Biochemist: Which surface of the target does the antibody cover?

Structural biologist: A mostly helical patch and the adjoining loop, mixing hydrophobic and charged side chains, on a Solanaceae retrotransposon Copia-like N-terminal domain-containing protein.

Biochemist: Here is the target: MSNLSKLEFVALDVTGKNYLSWVLNAEIHLAAKGFDATITQGNEASSQDKAKTMIFIHHHLDEGLKIEYLTVKDSLELWTDLKERYDHLKATMLPTARYE

And the starting Fv, numbered sequentially along each chain: VH: QVQLPESGPRLVKPSETLSLTCSVSGESVNNIYTMWTWIRQHPGKGLEWIGNILFTGKTNYSPSLKTRLTISIDTSKNQFYLRLNSATAADTAVYYCARGRISVTPTVANLQGMDVWGQGTTVTVSS VL: DIVMTQSPLSLPVTPGEPASISCRSSQSLLYYDGKNYLDWYLQKPGQSPQLLIYLASNRASGVPDRFSGSGSGTYFTLKISRVEAEDVGVYYCMQSFEFPATFGQGTKVEIK

The two are predicted to dock like this:
């Protein structure tokens, strides 16, 4: 890691206001790193890849979110839990972002 | 000095709601680095984790109690609460509130134990 | 749920001698941050529990250095290098790796 404070994209806000942008950026970066399997249902990803994915996701979470999910130890579980919490916001935010 | 006295009725009738208060002094219940926790101990038995609540209002509950359990915070009173509906004799215990500490780094948050405990309050569920 | 198993359940001790308590978890408590999510508590007679050790090996504030924790993965040990009379009570290990947090059954330490 060249700089621990440097983010590849904006961290997920606790309100989820940036969830659509965040999830798209996270998916692209995980795929580029070869870790897309770690967030896929039924995966047999290695424990090392899952750990790297956990580090990456946590690095892109607001501090409050790191705290709320501190006991979720599996990358797919964390990814799924965030989706369940915030995915509803796509319907209310996407049309506004498109037409502004 | 952080203190966590528990309070509430000592006797609860079966089917009624067991309600307890943890009064926090020396620290705000809104502290983001704290996991506010309820623990109980049945007569002559070990410790059982009940659940916790974070500054955001997010809760985690013991699966065996989840359907009857509510933990909440009141920031204006600097307190957090335990409600256990439909009490039975199996809920007879000493109840503790405790402060769980959280450490955060850029890539991880971790629990560092429950470093402050209340004195405990005995609740008996009996006719 | 992670099952925590303590041994022994009863430990008679002589003041001045060492004591050791073990705790085994049904799954690894080691996380990618290199830490084991295992705490030790002491409940003295008539008192609330008090934190002794967190993250397997770190002494809590105010805990004497005669107490030490060690272990990794699924097996953990609490050691008291020289037992004192005030060390009597019930010792619990607890995992904080996942919710529900779970305790061992307790180890009752008492003077012979």
């Amino acid at each position: 890691m060249s700089n621990l404070s440097k983010l590849e994209f904006v961290a997920l806000d606790v309100t989820g206001k940036n969830y659509l942008s965040w999830v798209l950026n996270a998916e692209i970066h995980l795929a580029a790193k070869g870790f897309d399997a770690t967030i896929t249902q039924g995966n047999e990803a290695s424990s090392q890849d899952k750990a790297k994915t956990m580090i990456f996701i946590h690095h892109h979470l607001d501090e409050g979110l790191k705290i709320e999910y501190l006991t979720v130890k599996d990358s797919l579980e964390l990814w799924t839990d965030l989706k369940e919490r915030y995915d509803h916001l796509k319907a209310t935010m996407l049309p506004t972002a498109r037409y502004e | 000095q952080v203190q966590l006295p528990e309070s509430g009725p000592r006797l609860v009738k079966p089917s009624e709601t067991l309600s307890l208060t943890c009064s926090v002094s020396g620290e705000s219940v809104n502290n983001i680095y704290t996991m506010w926790t309820w623990i109980r101990q049945h007569p002559g038995k070990g410790l059982e984790w009940i659940g916790n609540i974070l500054f955001t209002g997010k809760t985690n509950y013991s699966p065996s109690l989840k359907t009857r359990l509510t933990i909440s915070i009141d920031t204006s009173k600097n307190q957090f609460y335990l409600r256990l509906n439909s009490a039975t004799a199996a809920d007879t215990a000493v109840y503790y509130c405790a402060r769980g500490r959280i450490s955060v780094t850029p890539t991880v948050a971790n629990l560092q134990g429950m470093d402050v405990w209340g004195q405990g309050t005995t609740v008996t569920v009996s006719s | 749920d992670i099952v925590m198993t303590q041994s022994p359940l009863s430990l008679p001790v002589t003041p001045g001698e060492p004591a050791s308590i073990s705790c085994r978890s049904s799954q690894s408590l080691l996380y990618y941050d290199g830490k084991n999510y295992l705490d030790w508590y002491l409940q003295k007679p008539g008192q609330s529990p008090q934190l002794l050790i967190y993250l397997a090996s770190n002494r809590a504030s105010g805990v004497p250095d005669r107490f030490s924790g060690s272990g990794s993965g699924t097996y953990f040990t609490l050691k008291i290098s020289r037992v004192e009379a005030e060390d009597v009570g019930v010792y619990y290990c607890m995992q904080s790796f996942e919710f529900p947090a779970t305790f061992g059954q307790g180890t009752k330490v008492e003077i012979k």

How should I read the outcomes?

Structural biologist: Both the structures and the effects at their interfaces are computed, not measured. I label antibody residues heavy or light; the others are the target's.

Biochemist: What do heavy T107S and L111Y do?

Structural biologist: Predicted affinity decreases. In CDR-H3, heavy Thr107 packs against target Ile55 and His59, whereas serine, a methyl shorter, only grazes the helix. Heavy Tyr111 loses leucine's contact with Leu70, and heavy Thr56 drops its hydrogen bond to Glu68. The starting Fv remains the working design.

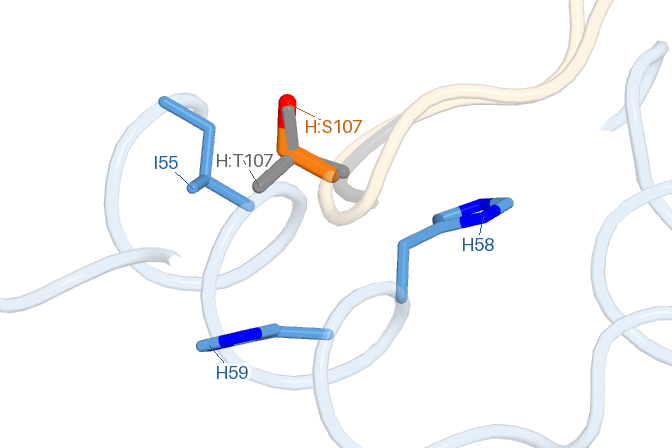
Heavy T107S near target Ile55, His58 and His59, with the old side chain gray, the new orange and target residues blue. Here and below, any dashes link polar atoms that lie close in one sampled model; only those that persist from model to model count as bonds in the text.

Biochemist: And heavy V108P and L111F with light Y32F?

Structural biologist: A large predicted loss, with no reliable placement of the antibody. Originally, heavy Val108 brushes His58, heavy Leu111 meets Leu70, and light Tyr32 covers Ala51, Met54 and Ile55. Proline might distort CDR-H3, but the mutations cannot be separated.

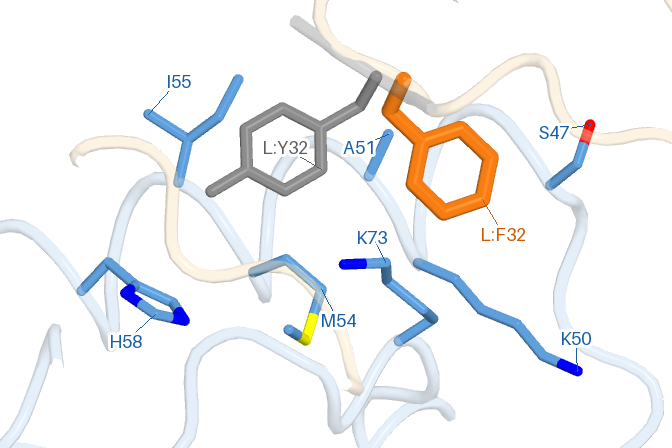
Light Y32F, laid onto the earlier pose, near target Ala51, Met54 and Ile55.

Biochemist: What about light Y32K and E98S?

Structural biologist: That design scores far below the working design, and its binding geometry is uncertain. Light Glu98 only skims Thr71 to begin with, so I suspect the lysine, which puts a charge where light Tyr32 meets a hydrophobic patch.

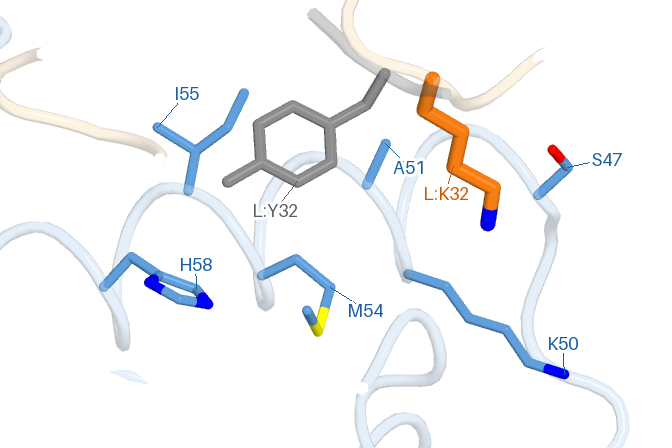
Light Y32K beside target Ala51, Met54 and Ile55.

Biochemist: Heavy P106G with L111I?

Structural biologist: Predicted affinity decreases sharply, and no convincing pose emerges. Heavy Pro106 has only glancing contacts, including His59 and Lys66, but glycine could loosen CDR-H3. Isoleucine also reshapes the side chain facing Leu70.

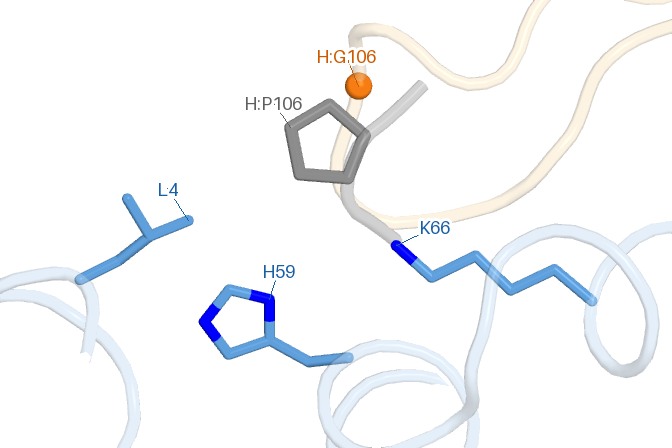
Heavy P106G near target Leu4, His59 and Lys66.

Biochemist: Suppose we combine heavy Y33P and T105I with light Y31H?

Structural biologist: It comes out far behind in the prediction, without a dependable pose. Heavy Tyr33 in CDR-H1 hydrogen-bonds to Glu63 and packs against Ile67; proline cannot donate that bond. Light Tyr31's packing on Lys73 is also at stake, while heavy Thr105 merely brushes Lys66.

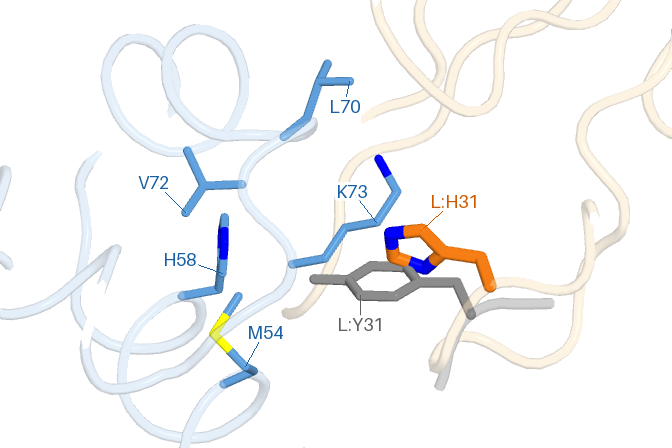
Light Y31H near target Met54, Val72 and Lys73.

Biochemist: How do heavy I32M and V108S fare?

Structural biologist: Predicted affinity increases. Heavy Ile32 hardly reaches Glu63 and Ile67, but the longer, flexible methionine settles against both. Heavy Ser108 stays peripheral, near His58 and Lys66, so methionine is the likelier contributor. Both mutations enter the working design.

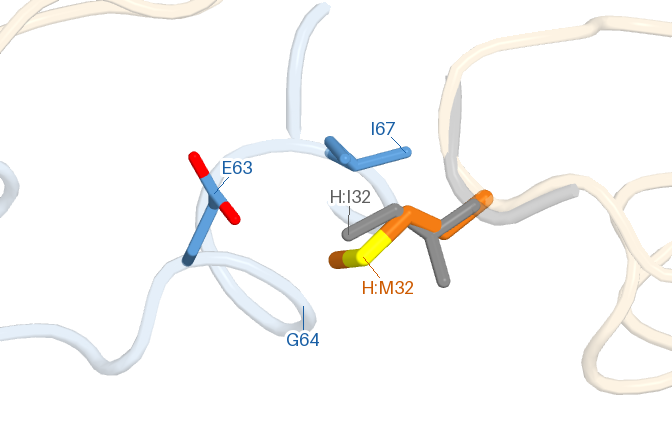
Heavy I32M beside target Glu63, Gly64 and Ile67.

Biochemist: Then heavy V104I and P106Q?

Structural biologist: A predicted loss. Heavy Ile104 keeps valine's contacts with Glu63 and Ile67, and heavy Gln106 is as marginal as proline. However, heavy Tyr33 stops packing on Glu63 and Ile67, perhaps because the extra bulk crowds it.

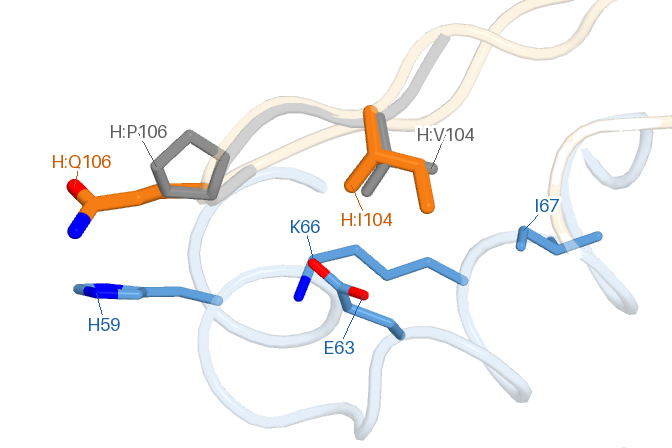
Heavy V104I and P106Q near target His59, Glu63, Lys66 and Ile67.

Biochemist: What happens with heavy Y33Q and light Y32F?

Structural biologist: The pair scores below the working design. Heavy Gln33 makes no lasting contact, giving up tyrosine's Glu63 hydrogen bond and its packing. Light Phe32 keeps Ala51 and Met54 but loses Ile55. Either could matter, though glutamine surrenders more.

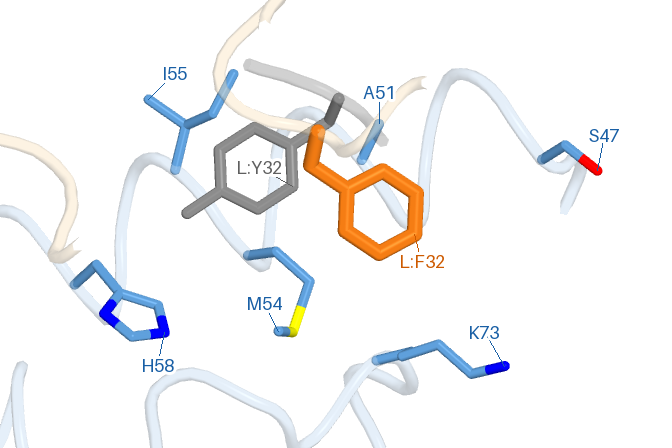
Light Y32F beside target Ala51, Met54 and Ile55.

Biochemist: And heavy T56S, K58R and M114L?

Structural biologist: These come out ahead in the prediction. In CDR-H2, heavy Ser56 keeps the Glu68 hydrogen bond and now packs there too. Heavy Arg58 retains lysine's bond to the Glu68 backbone and extends its broad guanidinium to Tyr69. Heavy Leu114, like methionine, makes no stable contact.

Nearby, heavy Phe55 gains Glu68 and heavy Asn60 hydrogen-bonds to Thr71, while heavy Leu54 leaves Ile67 and heavy Ala109 and Leu111 leave Leu70. A snugger CDR-H2 plausibly outweighs those losses. All three mutations carry forward.

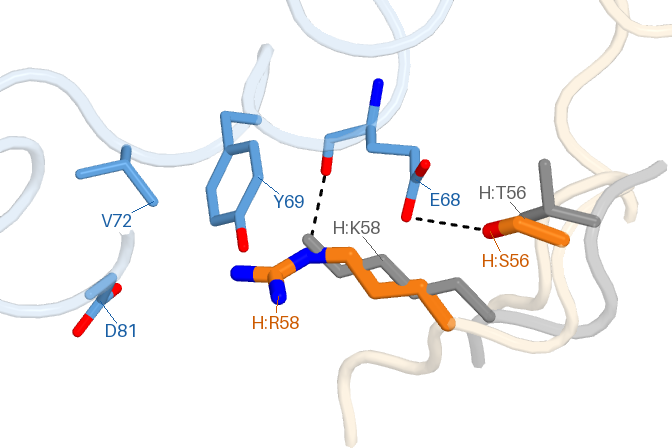
Heavy K58R and T56S near target Glu68, Tyr69, Val72 and Asp81.

Biochemist: What of heavy M35V and V104Y?

Structural biologist: Predicted affinity decreases steeply, and the antibody's position becomes unreliable. Valine may be too short to reach Leu70 as heavy Met35 does, and tyrosine may overfill heavy Val104's space against Glu63 and Ile67.

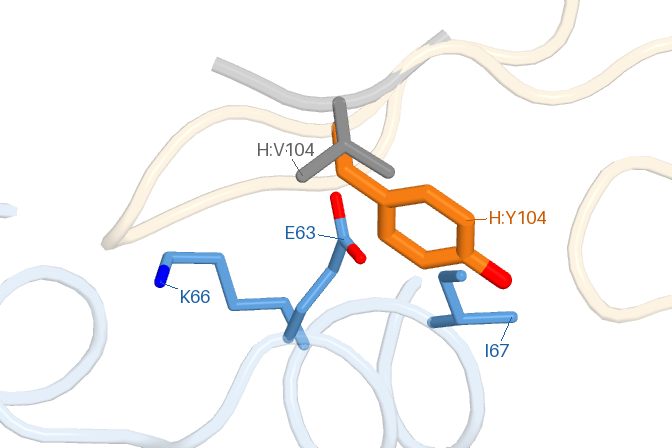
Heavy V104Y, laid onto the earlier pose, near target Glu63, Lys66 and Ile67.

Biochemist: Light F97Y and E98L?

Structural biologist: A predicted gain. In CDR-L3, light Tyr97 preserves phenylalanine's packing and backbone hydrogen bond with Lys73. Light Glu98 has no persistent contact, whereas leucine packs on Lys73, probably along its hydrocarbon stem. The working design takes both.

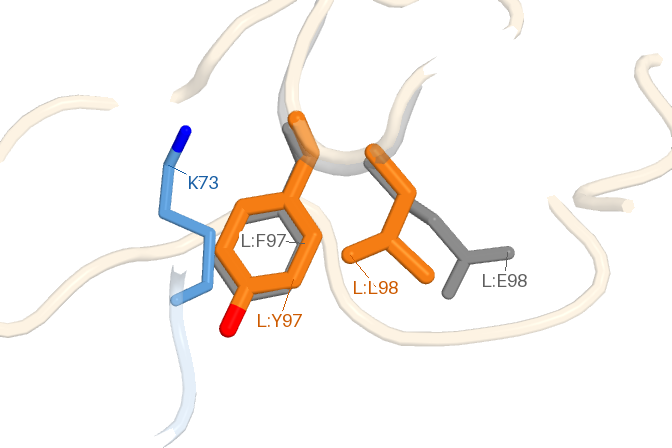
Light F97Y and E98L around target Lys73.

Biochemist: How about heavy S56Y with light S96E?

Structural biologist: That scores far below the working design in the prediction. Heavy Tyr56 loses serine's Glu68 hydrogen bond and only grazes Gly64 and Glu68. Heavy Leu54 and Phe55 lose their packing too, as though the ring pushes CDR-H2 away, although heavy Ala109 and Leu111 regain Leu70. Light Glu96 lacks even serine's faint touch on Lys73.

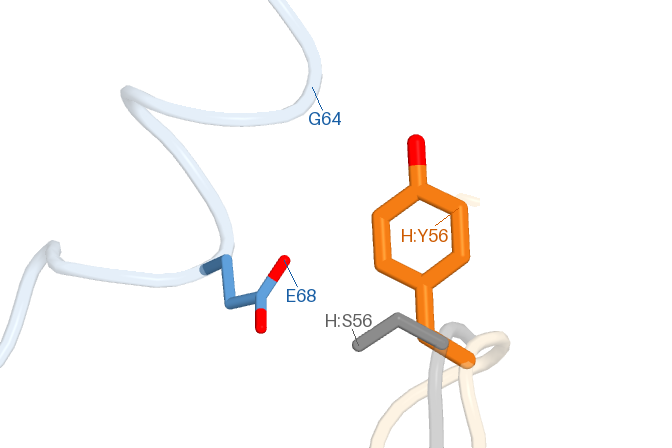
Heavy S56Y near target Gly64 and Glu68.

Biochemist: And heavy A109L with light Y97L?

Structural biologist: The predicted loss is large, leaving no trustworthy pose. Heavy Ala109 sits against Lys66 and Ile67, where leucine may not fit, and light Leu97 removes the ring lying against Lys73. Either could be responsible.

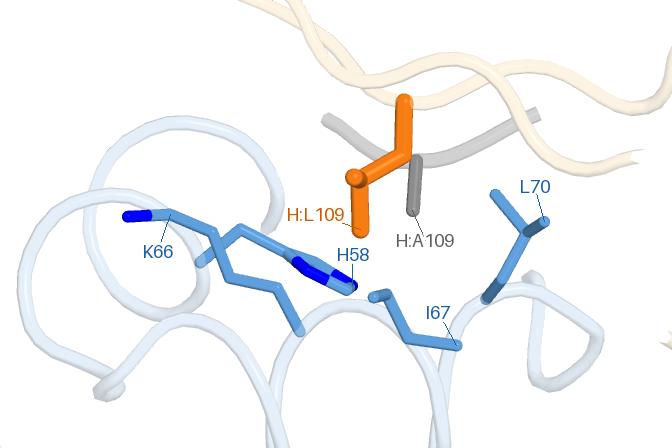
Heavy A109L near target His58, Lys66, Ile67 and Leu70.

Biochemist: What do heavy N60L, light Y31W and light F99Y give?

Structural biologist: Predicted affinity is essentially unchanged. Heavy Leu60 and light Tyr99 pack on Thr71 like their predecessors. The larger light Trp31 keeps Lys73 and adds Met54, without net benefit. The working design stays as it is.

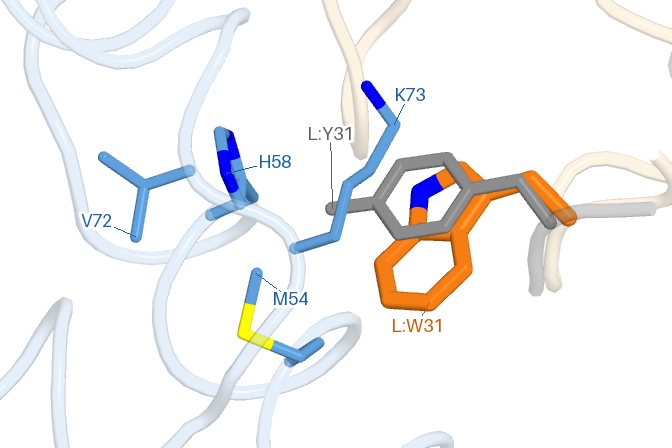
Light Y31W near target Met54, His58, Val72 and Lys73.

Biochemist: Heavy M32D and S56Y with light Y97W?

Structural biologist: They fall far behind in the prediction. Heavy Asp32 loses methionine's packing, barely reaching Ile67, and may be repelled by Glu63. Heavy Tyr56 again forfeits the Glu68 hydrogen bond, and heavy Phe55 and Arg58 lose their Glu68 packing and backbone bond, respectively. Light Trp97 still packs on Lys73 but without the backbone bond, and light Leu98 disengages.

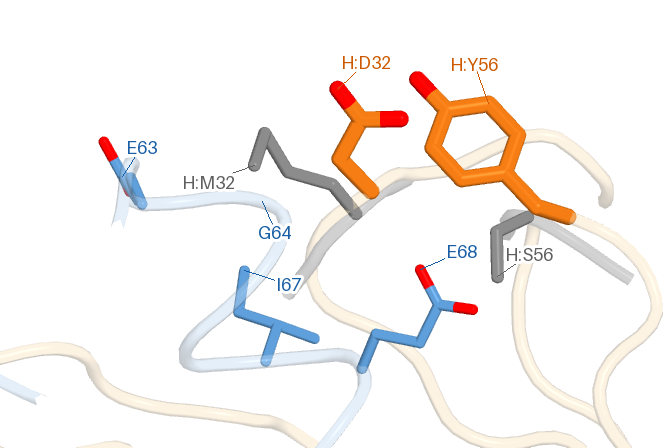
Heavy S56Y and M32D near target Glu63, Gly64, Ile67 and Glu68.

Biochemist: And heavy V104T with light Y32S?

Structural biologist: That scores about level with the working design and is not kept. Heavy Thr104, shaped like valine, retains its packing and adds a hydrogen bond to Glu63. Light Ser32 keeps Ala51 but loses Met54 and Ile55. The effects may cancel, or both may be small.

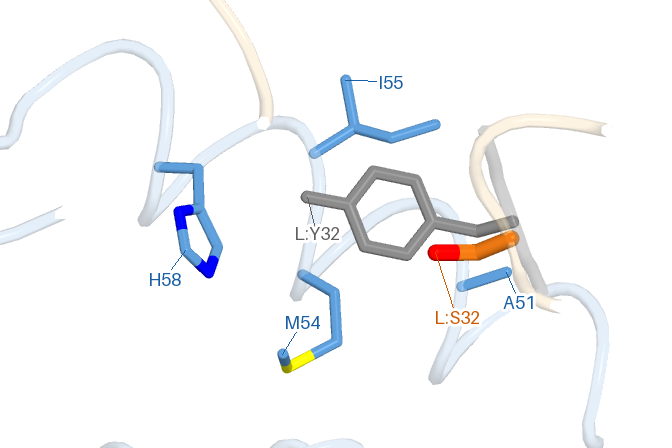
Light Y32S near target Ala51, Met54, Ile55 and His58.

Biochemist: Which design is best overall?

Structural biologist: The one carrying heavy I32M, T56S, K58R, V108S and M114L with light F97Y and E98L. It scores far above the start, with a confidently predicted interface: VH: QVQLPESGPRLVKPSETLSLTCSVSGESVNNMYTMWTWIRQHPGKGLEWIGNILFSGRTNYSPSLKTRLTISIDTSKNQFYLRLNSATAADTAVYYCARGRISVTPTSANLQGLDVWGQGTTVTVSS VL: DIVMTQSPLSLPVTPGEPASISCRSSQSLLYYDGKNYLDWYLQKPGQSPQLLIYLASNRASGVPDRFSGSGSGTYFTLKISRVEAEDVGVYYCMQSYLFPATFGQGTKVEIK

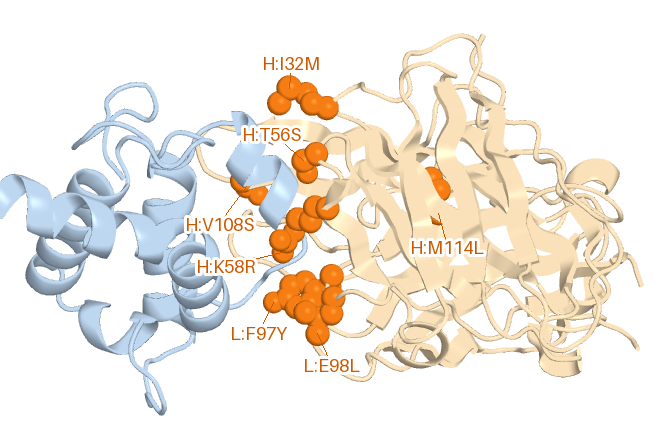
The final complex, target pale blue and antibody pale orange, with side chains that differ from the start as orange spheres.

Biochemist: So what does this target want from a binder?

Structural biologist: Around target Glu63 and Ile67, the predictions favor heavy Met32 for packing, heavy Tyr33 for its ring and hydrogen bond, and compact side chains at heavy 104 and 109. At Glu68 and Tyr69, they favor a small hydroxyl at heavy 56 and arginine at heavy 58. Heavy Met35 and Ile102 cover Leu70, and heavy Thr107 meets Ile55 and His59. Lys73 suits light Tyr97 and Leu98 with an aromatic at light 31, while the Thr71 contacts tolerate some variation.

They disfavor designs with bulk at heavy 56, 104 or 109, without heavy Tyr33 or Pro106, or with charge at heavy 32 or light 32. Because mutations always come in groups, each individual preference remains an inference.